# Editing an antibody Fv against ribosomal protein uL24

Target, large ribosomal subunit protein uL24 from a Thermoplasmata archaeon: MATNPKNKVSSNPSKQRKAYFQGPLHAKKRTMRAHVADDLMEKFDIWSVRVHKGDTVKIMRGGYAGHTAKVTHVDIKRRVIFIEKVTSVKSDGKETARPIHPSNVLVTKLDLTDPLRKKQLEGKAK

Starting Fv: VH: QVQLVQSGAEVKKPGASVKVSCETSGYTFIRQVISWVRQAPGHGLEWMGWIIFYDGETNYAQKLQGRVTMTTDTSTSTAYMELRSLRSDDTAVYYCARVIYENLLILYWGQGTLVTVSS VL: DIQMTQSPSSVSASVGDRVTITCRASQGTDNEVAWFQHKPGKAPKLLIYANYILRSGVPSRFSGSGSGTDFTLTISSLQPEDFATYYCQQSYDTVVTFGQGTRLEIK

The two are predicted to dock like this:
Amino acid sequence: MATNPKNKVSSNPSKQRKAYFQGPLHAKKRTMRAHVADDLMEKFDIWSVRVHKGDTVKIMRGGYAGHTAKVTHVDIKRRVIFIEKVTSVKSDGKETARPIHPSNVLVTKLDLTDPLRKKQLEGKAK
Amino acid sequence: QVQLVQSGAEVKKPGASVKVSCETSGYTFIRQVISWVRQAPGHGLEWMGWIIFYDGETNYAQKLQGRVTMTTDTSTSTAYMELRSLRSDDTAVYYCARVIYENLLILYWGQGTLVTVSS
Amino acid sequence: DIQMTQSPSSVSASVGDRVTITCRASQGTDNEVAWFQHKPGKAPKLLIYANYILRSGVPSRFSGSGSGTDFTLTISSLQPEDFATYYCQQSYDTVVTFGQGTRLEIK
Repeated sequence: MATNPKNKVSSNPSKQRKAYFQGPLHAKKRTMRAHVADDLMEKFDIWSVRVHKGDTVKIMRGGYAGHTAKVTHVDIKRRVIFIEKVTSVKSDGKETARPIHPSNVLVTKLDLTDPLRKKQLEGKAK
Repeated sequence: QVQLVQSGAEVKKPGASVKVSCETSGYTFIRQVISWVRQAPGHGLEWMGWIIFYDGETNYAQKLQGRVTMTTDTSTSTAYMELRSLRSDDTAVYYCARVIYENLLILYWGQGTLVTVSS
Repeated sequence: DIQMTQSPSSVSASVGDRVTITCRASQGTDNEVAWFQHKPGKAPKLLIYANYILRSGVPSRFSGSGSGTDFTLTISSLQPEDFATYYCQQSYDTVVTFGQGTRLEIK
């Protein structure tokens, strides 16, 4: 998608424009992405991120809408995340962690302890 | 923070050209995109086009093809929009805007530049 | 290009009223709709992005809803500072499209 600023632009303008501006719309194949808050959009020039453990997210829909807490676990196989104090009550009365799909959350703070993630996000600055 | 400061109001005669400047500051990105939007009196917002700041790639609204040129000067962090062959219906407030590269969402607007086209 | 049709073109309302403004896209948008507030003499202001996410600093009386092609901006209890023109925005491919605007006026 993104091109190196020093590389030549494609000679096919329509193809080149699609590559630039189809980012989030094509991110469905990378199913663990969530929208980011506006201060993160400004700081990193991003619309979404792949959610990581330790990120702070706000749930935007459902019974937990408005709840803001850290992501405790990311389950790539099930394509869900688990968030602090977000639970479901089972038929036997016990509480279990409630899976939340990343499309239902807003990332409000990024965990940048992973140096690779930090480098990738900061590499967009000029 | 991000700021966009535009050049001052202009009065032009039909047939002339106008070039509006937009000086940017704050965070900069390798794929930084500037959109231009105008609003004629009594009308809604009209997107004019965008330019990718550092490589100069543009996309213009179909209605303005042939009359508009957008450019940048990286040494002064300034974007320009030039509109030629002005008509009275080009009287409008012209805004530059900083957008998110991936989806063209406008996050920040310049203060606007009034361009009046009258005989 | 996606066309965005706003309705109504204007609304007269009183302080405290609930106001609803709609925007219809000519094709599906995957909820990538933004709402702007525009007052005379000022730059437009982003209120809501991704259909339902409030921009930082925007009062909670503003909300966005809808899906598919039909989107709604709601002001739950109108305040004096809310009298303005409101626009929806959508982009597709490399083109940006605004709705025609809805002028919200004091009754």

Binder residues are labelled HC (heavy chain) or LC (light chain) and numbered sequentially along each chain. All structures and outcomes were computed predictions, and none was checked by experiment.

The starting Fv covered the target stretch from His35 to Trp47, where hydrophobic Met41 and Trp47 lie among acidic Asp38, Glu42 and Asp45. It also reached target Tyr20 and Phe21, a patch formed by Met60, Arg61 and Leu106, and the C-terminal Lys124 and Lys126.

## 1. HC N103W + LC Y52V

In summary, HC N103W + LC Y52V was a large predicted setback and was dropped. HC Asn103 in CDR-H3 had rested against target Trp47, while LC Tyr52 in CDR-L2 had contacted target Met60 and hydrogen-bonded to Arg61. The variant could not be placed reliably, so its contacts were unknown. Crowding by tryptophan and valine's shorter reach were both possible causes.

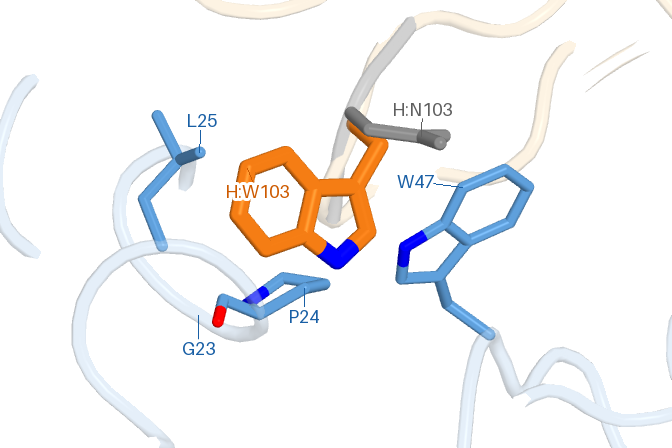
HC N103W, laid onto the earlier design's pose, with the old side chain in gray, the new one in orange and target Gly23, Pro24, Leu25 and Trp47 in blue. These views use one predicted model apiece and draw its polar contacts as dashes; the discussion ignores those that don't recur across predictions.

## 2. HC D55N

The HC D55N variant was assessed, and the computed verdict was inconsequential, so it was not kept. Neither aspartate nor asparagine at this CDR-H2 position held a lasting contact with the target, which probably explained why removing the charge mattered little.

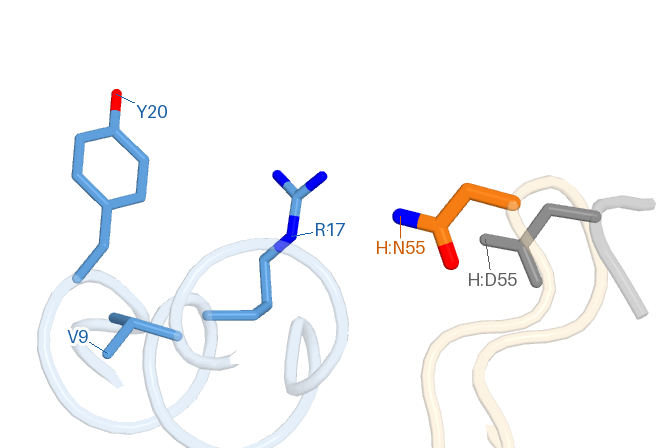
HC D55N with target Val9, Arg17 and Tyr20.

## 3. LC I53H

Given LC I53H, the binder was expected to bind the target worse, and isoleucine stayed. In CDR-L2, LC Ile53 had lain against the target strand residues His35 and Leu106. Histidine kept Leu106 but exchanged His35 for Met60. The pose shifted, with HC Ile100 gaining target Asp45 while HC Trp50 and HC Leu104 lost target Phe21. A polar ring may have suited this largely hydrophobic patch less than a branched aliphatic chain.

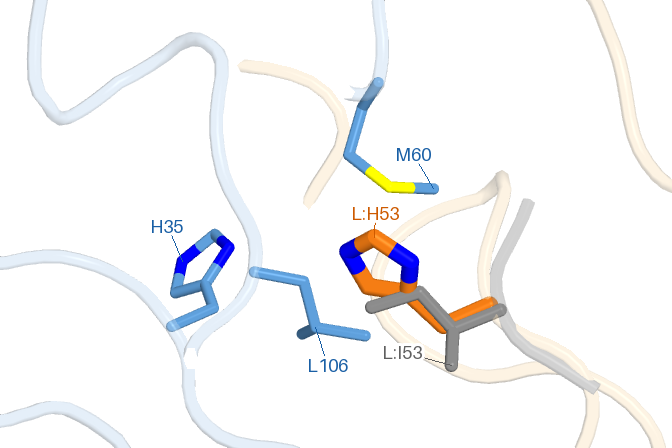
LC I53H with target His35, Met60 and Leu106, the old binder laid onto the new pose.

## 4. LC N51A + LC T94E

Evaluating LC N51A + LC T94E gave a binder predicted to be about as tight as the best design so far, and neither edit was retained. LC position 51 in CDR-L2 had no stable target contact in either form. In CDR-L3, LC Thr94 had packed against target Phe21, whereas glutamate only grazed Phe21 and Gln22. LC Tyr52 also lost its hydrogen bond to target Arg61, suggesting that this bond was dispensable.

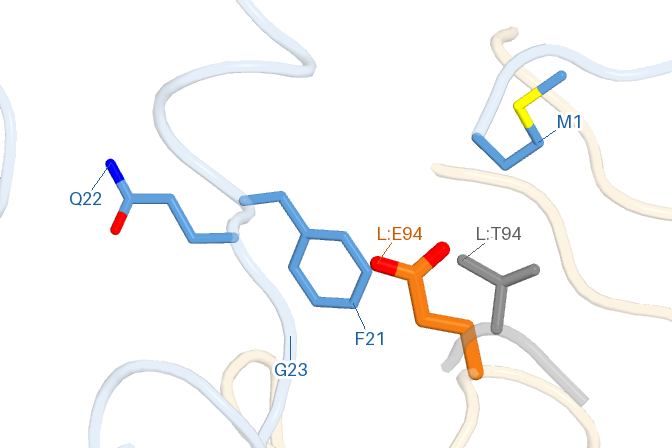
LC T94E with target Met1, Phe21, Gln22 and Gly23, the old binder laid onto the new pose.

## 5. HC E102G

The HC E102G variant was predicted to bind more avidly than the best design so far and replaced it. HC Glu102 in CDR-H3 had leaned on target Trp47. Glycine instead made a backbone hydrogen bond to target Tyr20, and nearby HC Ile100 gained contact with target Ile46. Having no side chain, glycine allows unusual backbone angles, and it may have let the loop settle more closely.

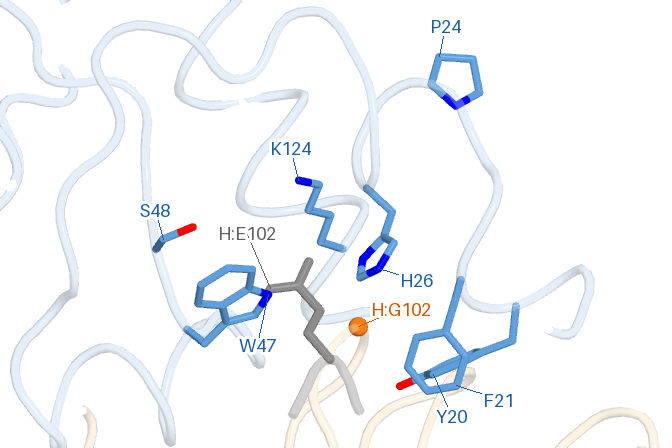
HC E102G with target residues including Tyr20, Phe21 and Trp47.

## 6. HC G102Y + LC Y49F

Overall, HC G102Y + LC Y49F was a severe computed setback and was discarded. No dependable pose emerged. Tyrosine added bulk where HC Gly102 had bonded to target Tyr20. The framework residue LC Tyr49 had packed against target Asp38 and Met41 and hydrogen-bonded to the backbone of Val36 and Asp38, a role for which phenylalanine lacks the hydroxyl. Either edit could have been responsible.

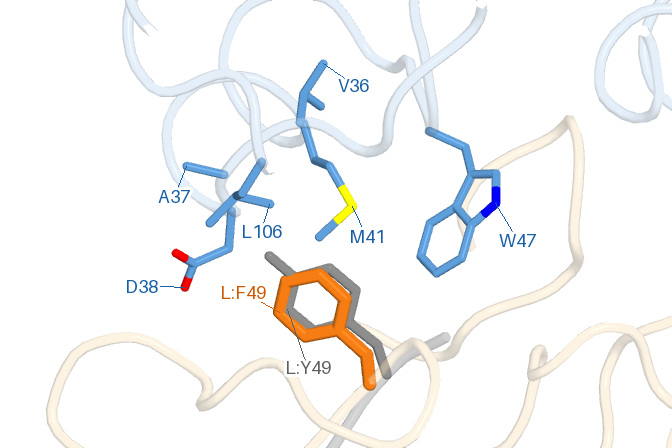
LC Y49F with target residues including Val36, Asp38 and Met41.

## 7. HC V33L + LC I53F

The predicted verdict on HC V33L + LC I53F was detrimental, and the pair was rejected. HC Val33 in CDR-H1 had contacted target Tyr20, but leucine only brushed Tyr20 and Phe21. LC Phe53 kept target His35 and Leu106 and added Met60, while LC Glu32 lost its packing against target Trp47. As in step 3, a ring at LC position 53 accompanied a poorer result, although here the HC edit may have contributed.

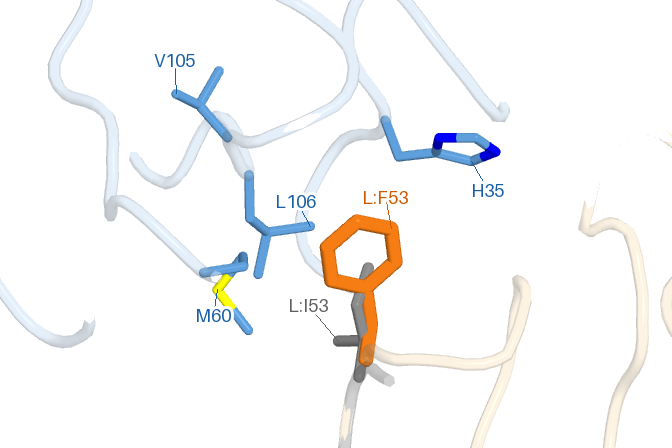
LC I53F with target His35, Met60, Val105 and Leu106.

## 8. LC N31D

With LC N31D, the binder was expected to bind much as before, so the edit was left out. LC Asn31 in CDR-L1 had lacked a regular partner on the target, and aspartate formed a salt bridge with target Arg61. Surface ion pairs often barely repay the cost of displacing water, which may be why this one brought no clear gain.

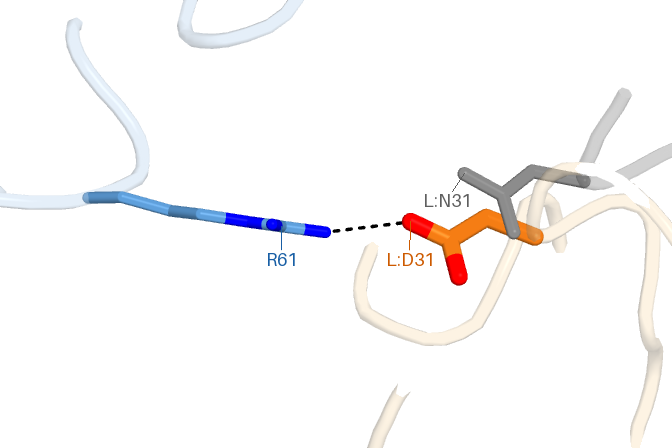
LC N31D with target Arg61.

## 9. LC Y52M

The edit under evaluation was LC Y52M, and the resulting binder was modelled as about as tight as the best design so far. Tyrosine was retained. It had both hydrogen-bonded to and packed against target Arg61, whereas methionine lay against Met60 and Arg61 without the bond. Flexible hydrophobic packing appeared to be an adequate substitute.

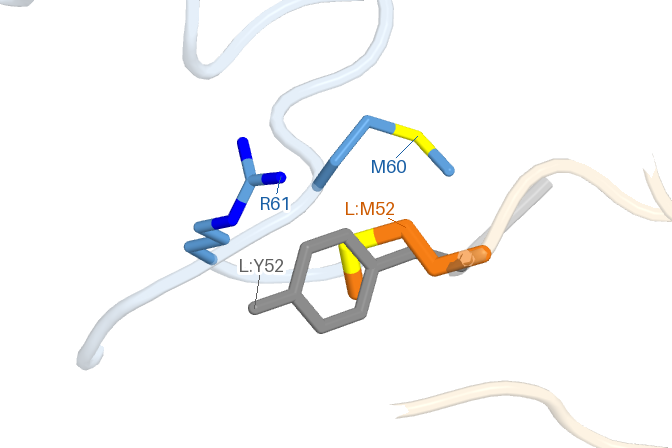
LC Y52M with target Met60 and Arg61.

## 10. LC T94W

The LC T94W variant was expected to bind more avidly than the best design so far and was carried forward. LC Thr94 had by then contacted target Arg17 and Phe21, while tryptophan engaged Arg17 alone. An indole offers arginine a broad, electron-rich face, which may have helped.

The pose also moved. Backbone hydrogen bonds seen in the starting design returned, from HC Thr28 to target Lys126 and from HC Ile30 to target Lys124. HC Ile30 also gained packing against that lysine, and HC Ile52 lost target Tyr20. Part of the benefit may therefore have arisen far from the edit.

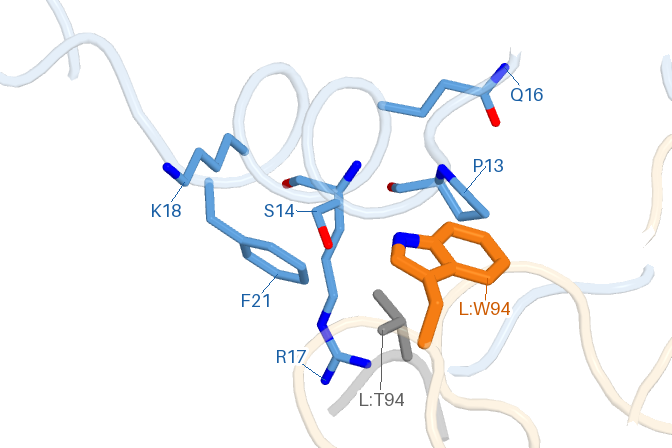
LC T94W with target residues including Pro13, Ser14, Arg17 and Phe21.

## 11. HC L107F + HC Y108T

In sum, HC L107F + HC Y108T was a neutral change in the prediction and was not adopted. In CDR-H3, HC Phe107 kept leucine's contacts with target Met41 and Glu42 and added Asp38, while HC Thr108 gave up tyrosine's packing and hydrogen bond with Glu42. In a shifted pose, the HC Val2 backbone bonded to target Glu42 and HC Tyr27 to target Asp45, but HC Ile30 and HC Tyr54 lost packing against target Lys126. Gains and losses plausibly cancelled.

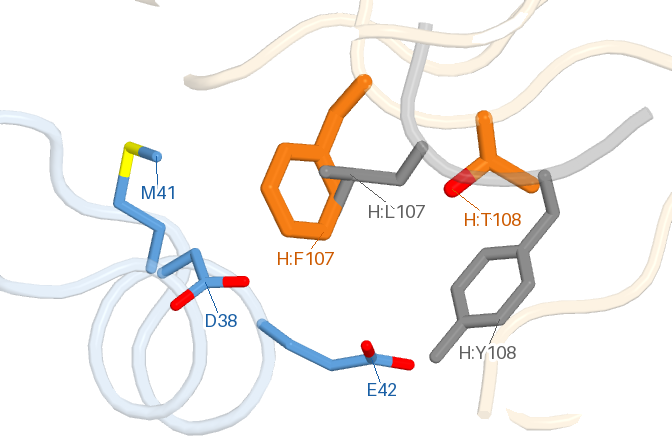
HC L107F + HC Y108T with target Asp38, Met41 and Glu42.

## 12. HC L107V

Assessment of HC L107V returned a computed verdict of inconsequential, and leucine stayed. HC Leu107 had packed against Met41 and Glu42 on the target helix, whereas the shorter valine only skimmed Met41 as the pose adjusted. Close packing from this position did not seem essential.

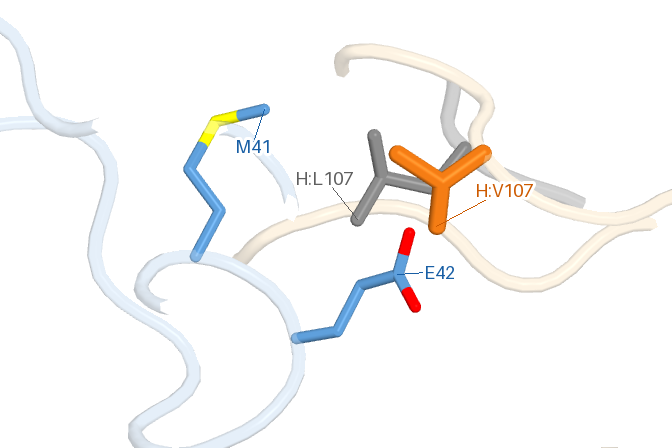
HC L107V with target Met41 and Glu42.

## 13. HC R31N + LC R55T

Given HC R31N + LC R55T, the binder was predicted to bind better, and it became the best design so far. HC position 31 in CDR-H1 made only marginal contact with target Asp45 before and after. In CDR-L2, the salt bridge from LC Arg55 to target Asp38 gave way to packing by threonine. The pose shifted, and HC Phe29 lost target Ala125.

These contacts did not explain the gain, and neither edit was tested alone. Reduced repulsion was one possibility, since HC Arg31 had been close to target Lys124 in the starting design.

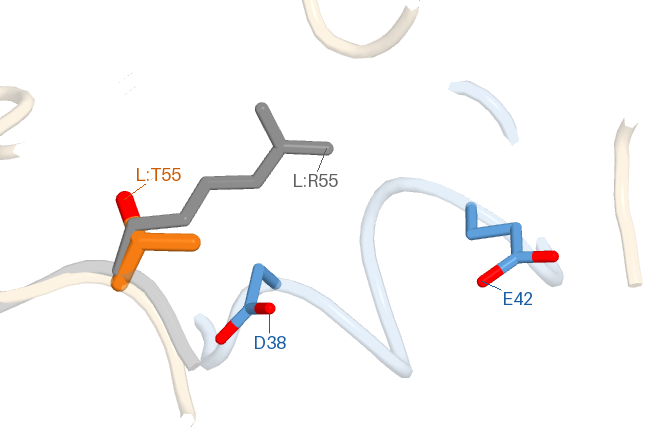
LC R55T with target Asp38 and Glu42.

## 14. HC F29L + HC L107S

Evaluation of HC F29L + HC L107S gave a binder predicted to be far looser than the best design so far, and both edits were dropped. HC Phe29 in CDR-H1 had spanned target Lys43, Phe44, Asp45 and Lys124, and HC Leu107 had covered target Met41 and Glu42. The variant's placement was too uncertain to assign contacts. The tolerance of valine in step 12 cast suspicion on the lost aromatic ring, but a polar serine beside target Met41 could also have been costly.

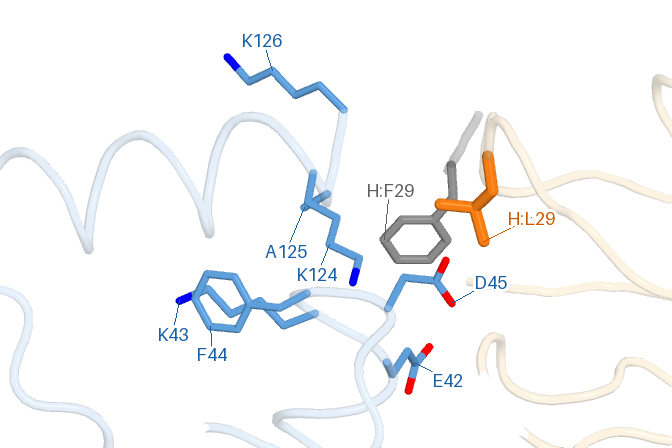
HC F29L with target residues including Lys43, Phe44, Asp45 and Lys124.

## 15. HC G102I + LC S56A

The HC G102I + LC S56A variant was expected to bind far less avidly than the best design so far and was set aside. It yielded no trustworthy pose. HC Gly102 had only just reached target Trp47, and a bulky, β-branched isoleucine may have strained the loop. LC Ser56 in CDR-L2 had hydrogen-bonded to target Asp38 through both backbone and side chain, and alanine removed the hydroxyl. The effects could not be separated.

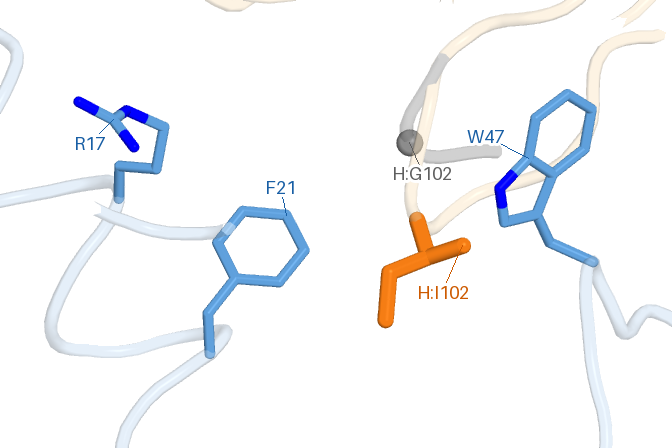
HC G102I with target Arg17, Phe21 and Trp47.

## 16. HC G102E

In summary, HC G102E, which restored the starting residue, was a predicted setback, so glycine remained. Glutamate packed against target Trp47 and bonded to its backbone, where glycine had made only glancing contact. In the shifted pose, HC Leu105, LC Tyr49 and LC Ala50 also met that tryptophan. However, HC Ile100 lost target Ile46 and Trp47, and LC Glu32 lost packing against target His35. Together with step 5, this suggested that the seating of HC Ile100 mattered more than extra contacts around target Trp47.

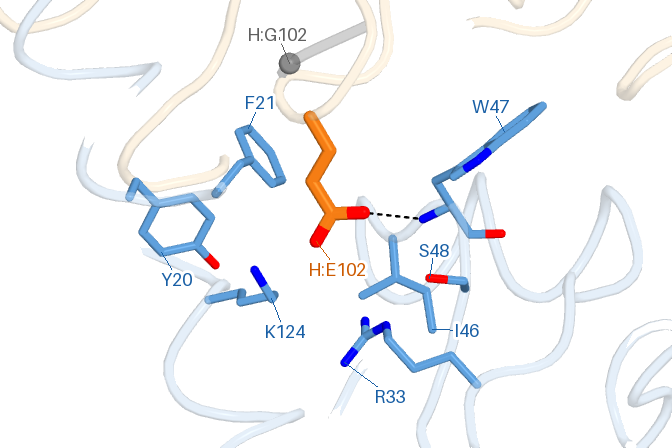
HC G102E with target residues including Tyr20, Ile46 and Trp47.

## The final design and what the target favors

The best design overall came from step 13 and carried HC R31N + HC E102G + LC R55T + LC T94W. It was predicted to be far better than the starting Fv, and its interface was modelled with confidence.

Final Fv: VH: QVQLVQSGAEVKKPGASVKVSCETSGYTFINQVISWVRQAPGHGLEWMGWIIFYDGETNYAQKLQGRVTMTTDTSTSTAYMELRSLRSDDTAVYYCARVIYGNLLILYWGQGTLVTVSS VL: DIQMTQSPSSVSASVGDRVTITCRASQGTDNEVAWFQHKPGKAPKLLIYANYILTSGVPSRFSGSGSGTDFTLTISSLQPEDFATYYCQQSYDWVVTFGQGTRLEIK

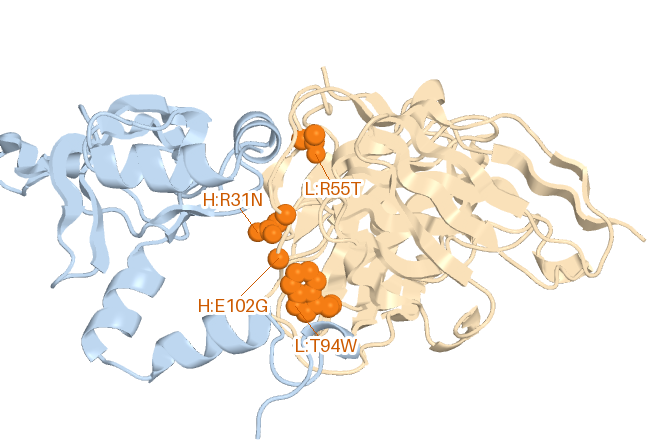
The whole final complex, with the target in pale blue, the binder in pale orange and the side chains that differ from the start as orange spheres.

The predictions favored hydrophobic cover for target Met41, supplied by HC Ile100, HC Leu105, HC Leu107 and LC Tyr49, with HC Ile100 extending to target Ile46 and Trp47. Hydrogen bonds surrounded this core, from LC Tyr49 and LC Ser56 around target Asp38, HC Tyr108 to target Glu42, and LC Glu32 to target His35. Aromatic HC Phe29 and the backbone of HC Thr28 and HC Ile30 held the target's C-terminal end. Most of these roles were inferred from contacts rather than isolated edits.

The clearest preferences were glycine at HC position 102, aliphatic isoleucine at LC position 53 and tryptophan at LC position 94, although the tryptophan was not among the final interface contacts. Neutral polar residues at HC position 31 and LC position 55 were jointly favored over arginines. LC position 52 tolerated methionine, and HC position 107 tolerated valine.

The predictions argued against glutamate at HC position 102 and histidine at LC position 53. Paired edits also urged caution over adding bulk at HC positions 102 and 103, shrinking HC Phe29 or LC Tyr52, placing serine at HC position 107, and removing the hydroxyl of LC Tyr49 or LC Ser56. An added salt bridge or extra contacts did not by themselves improve predicted binding.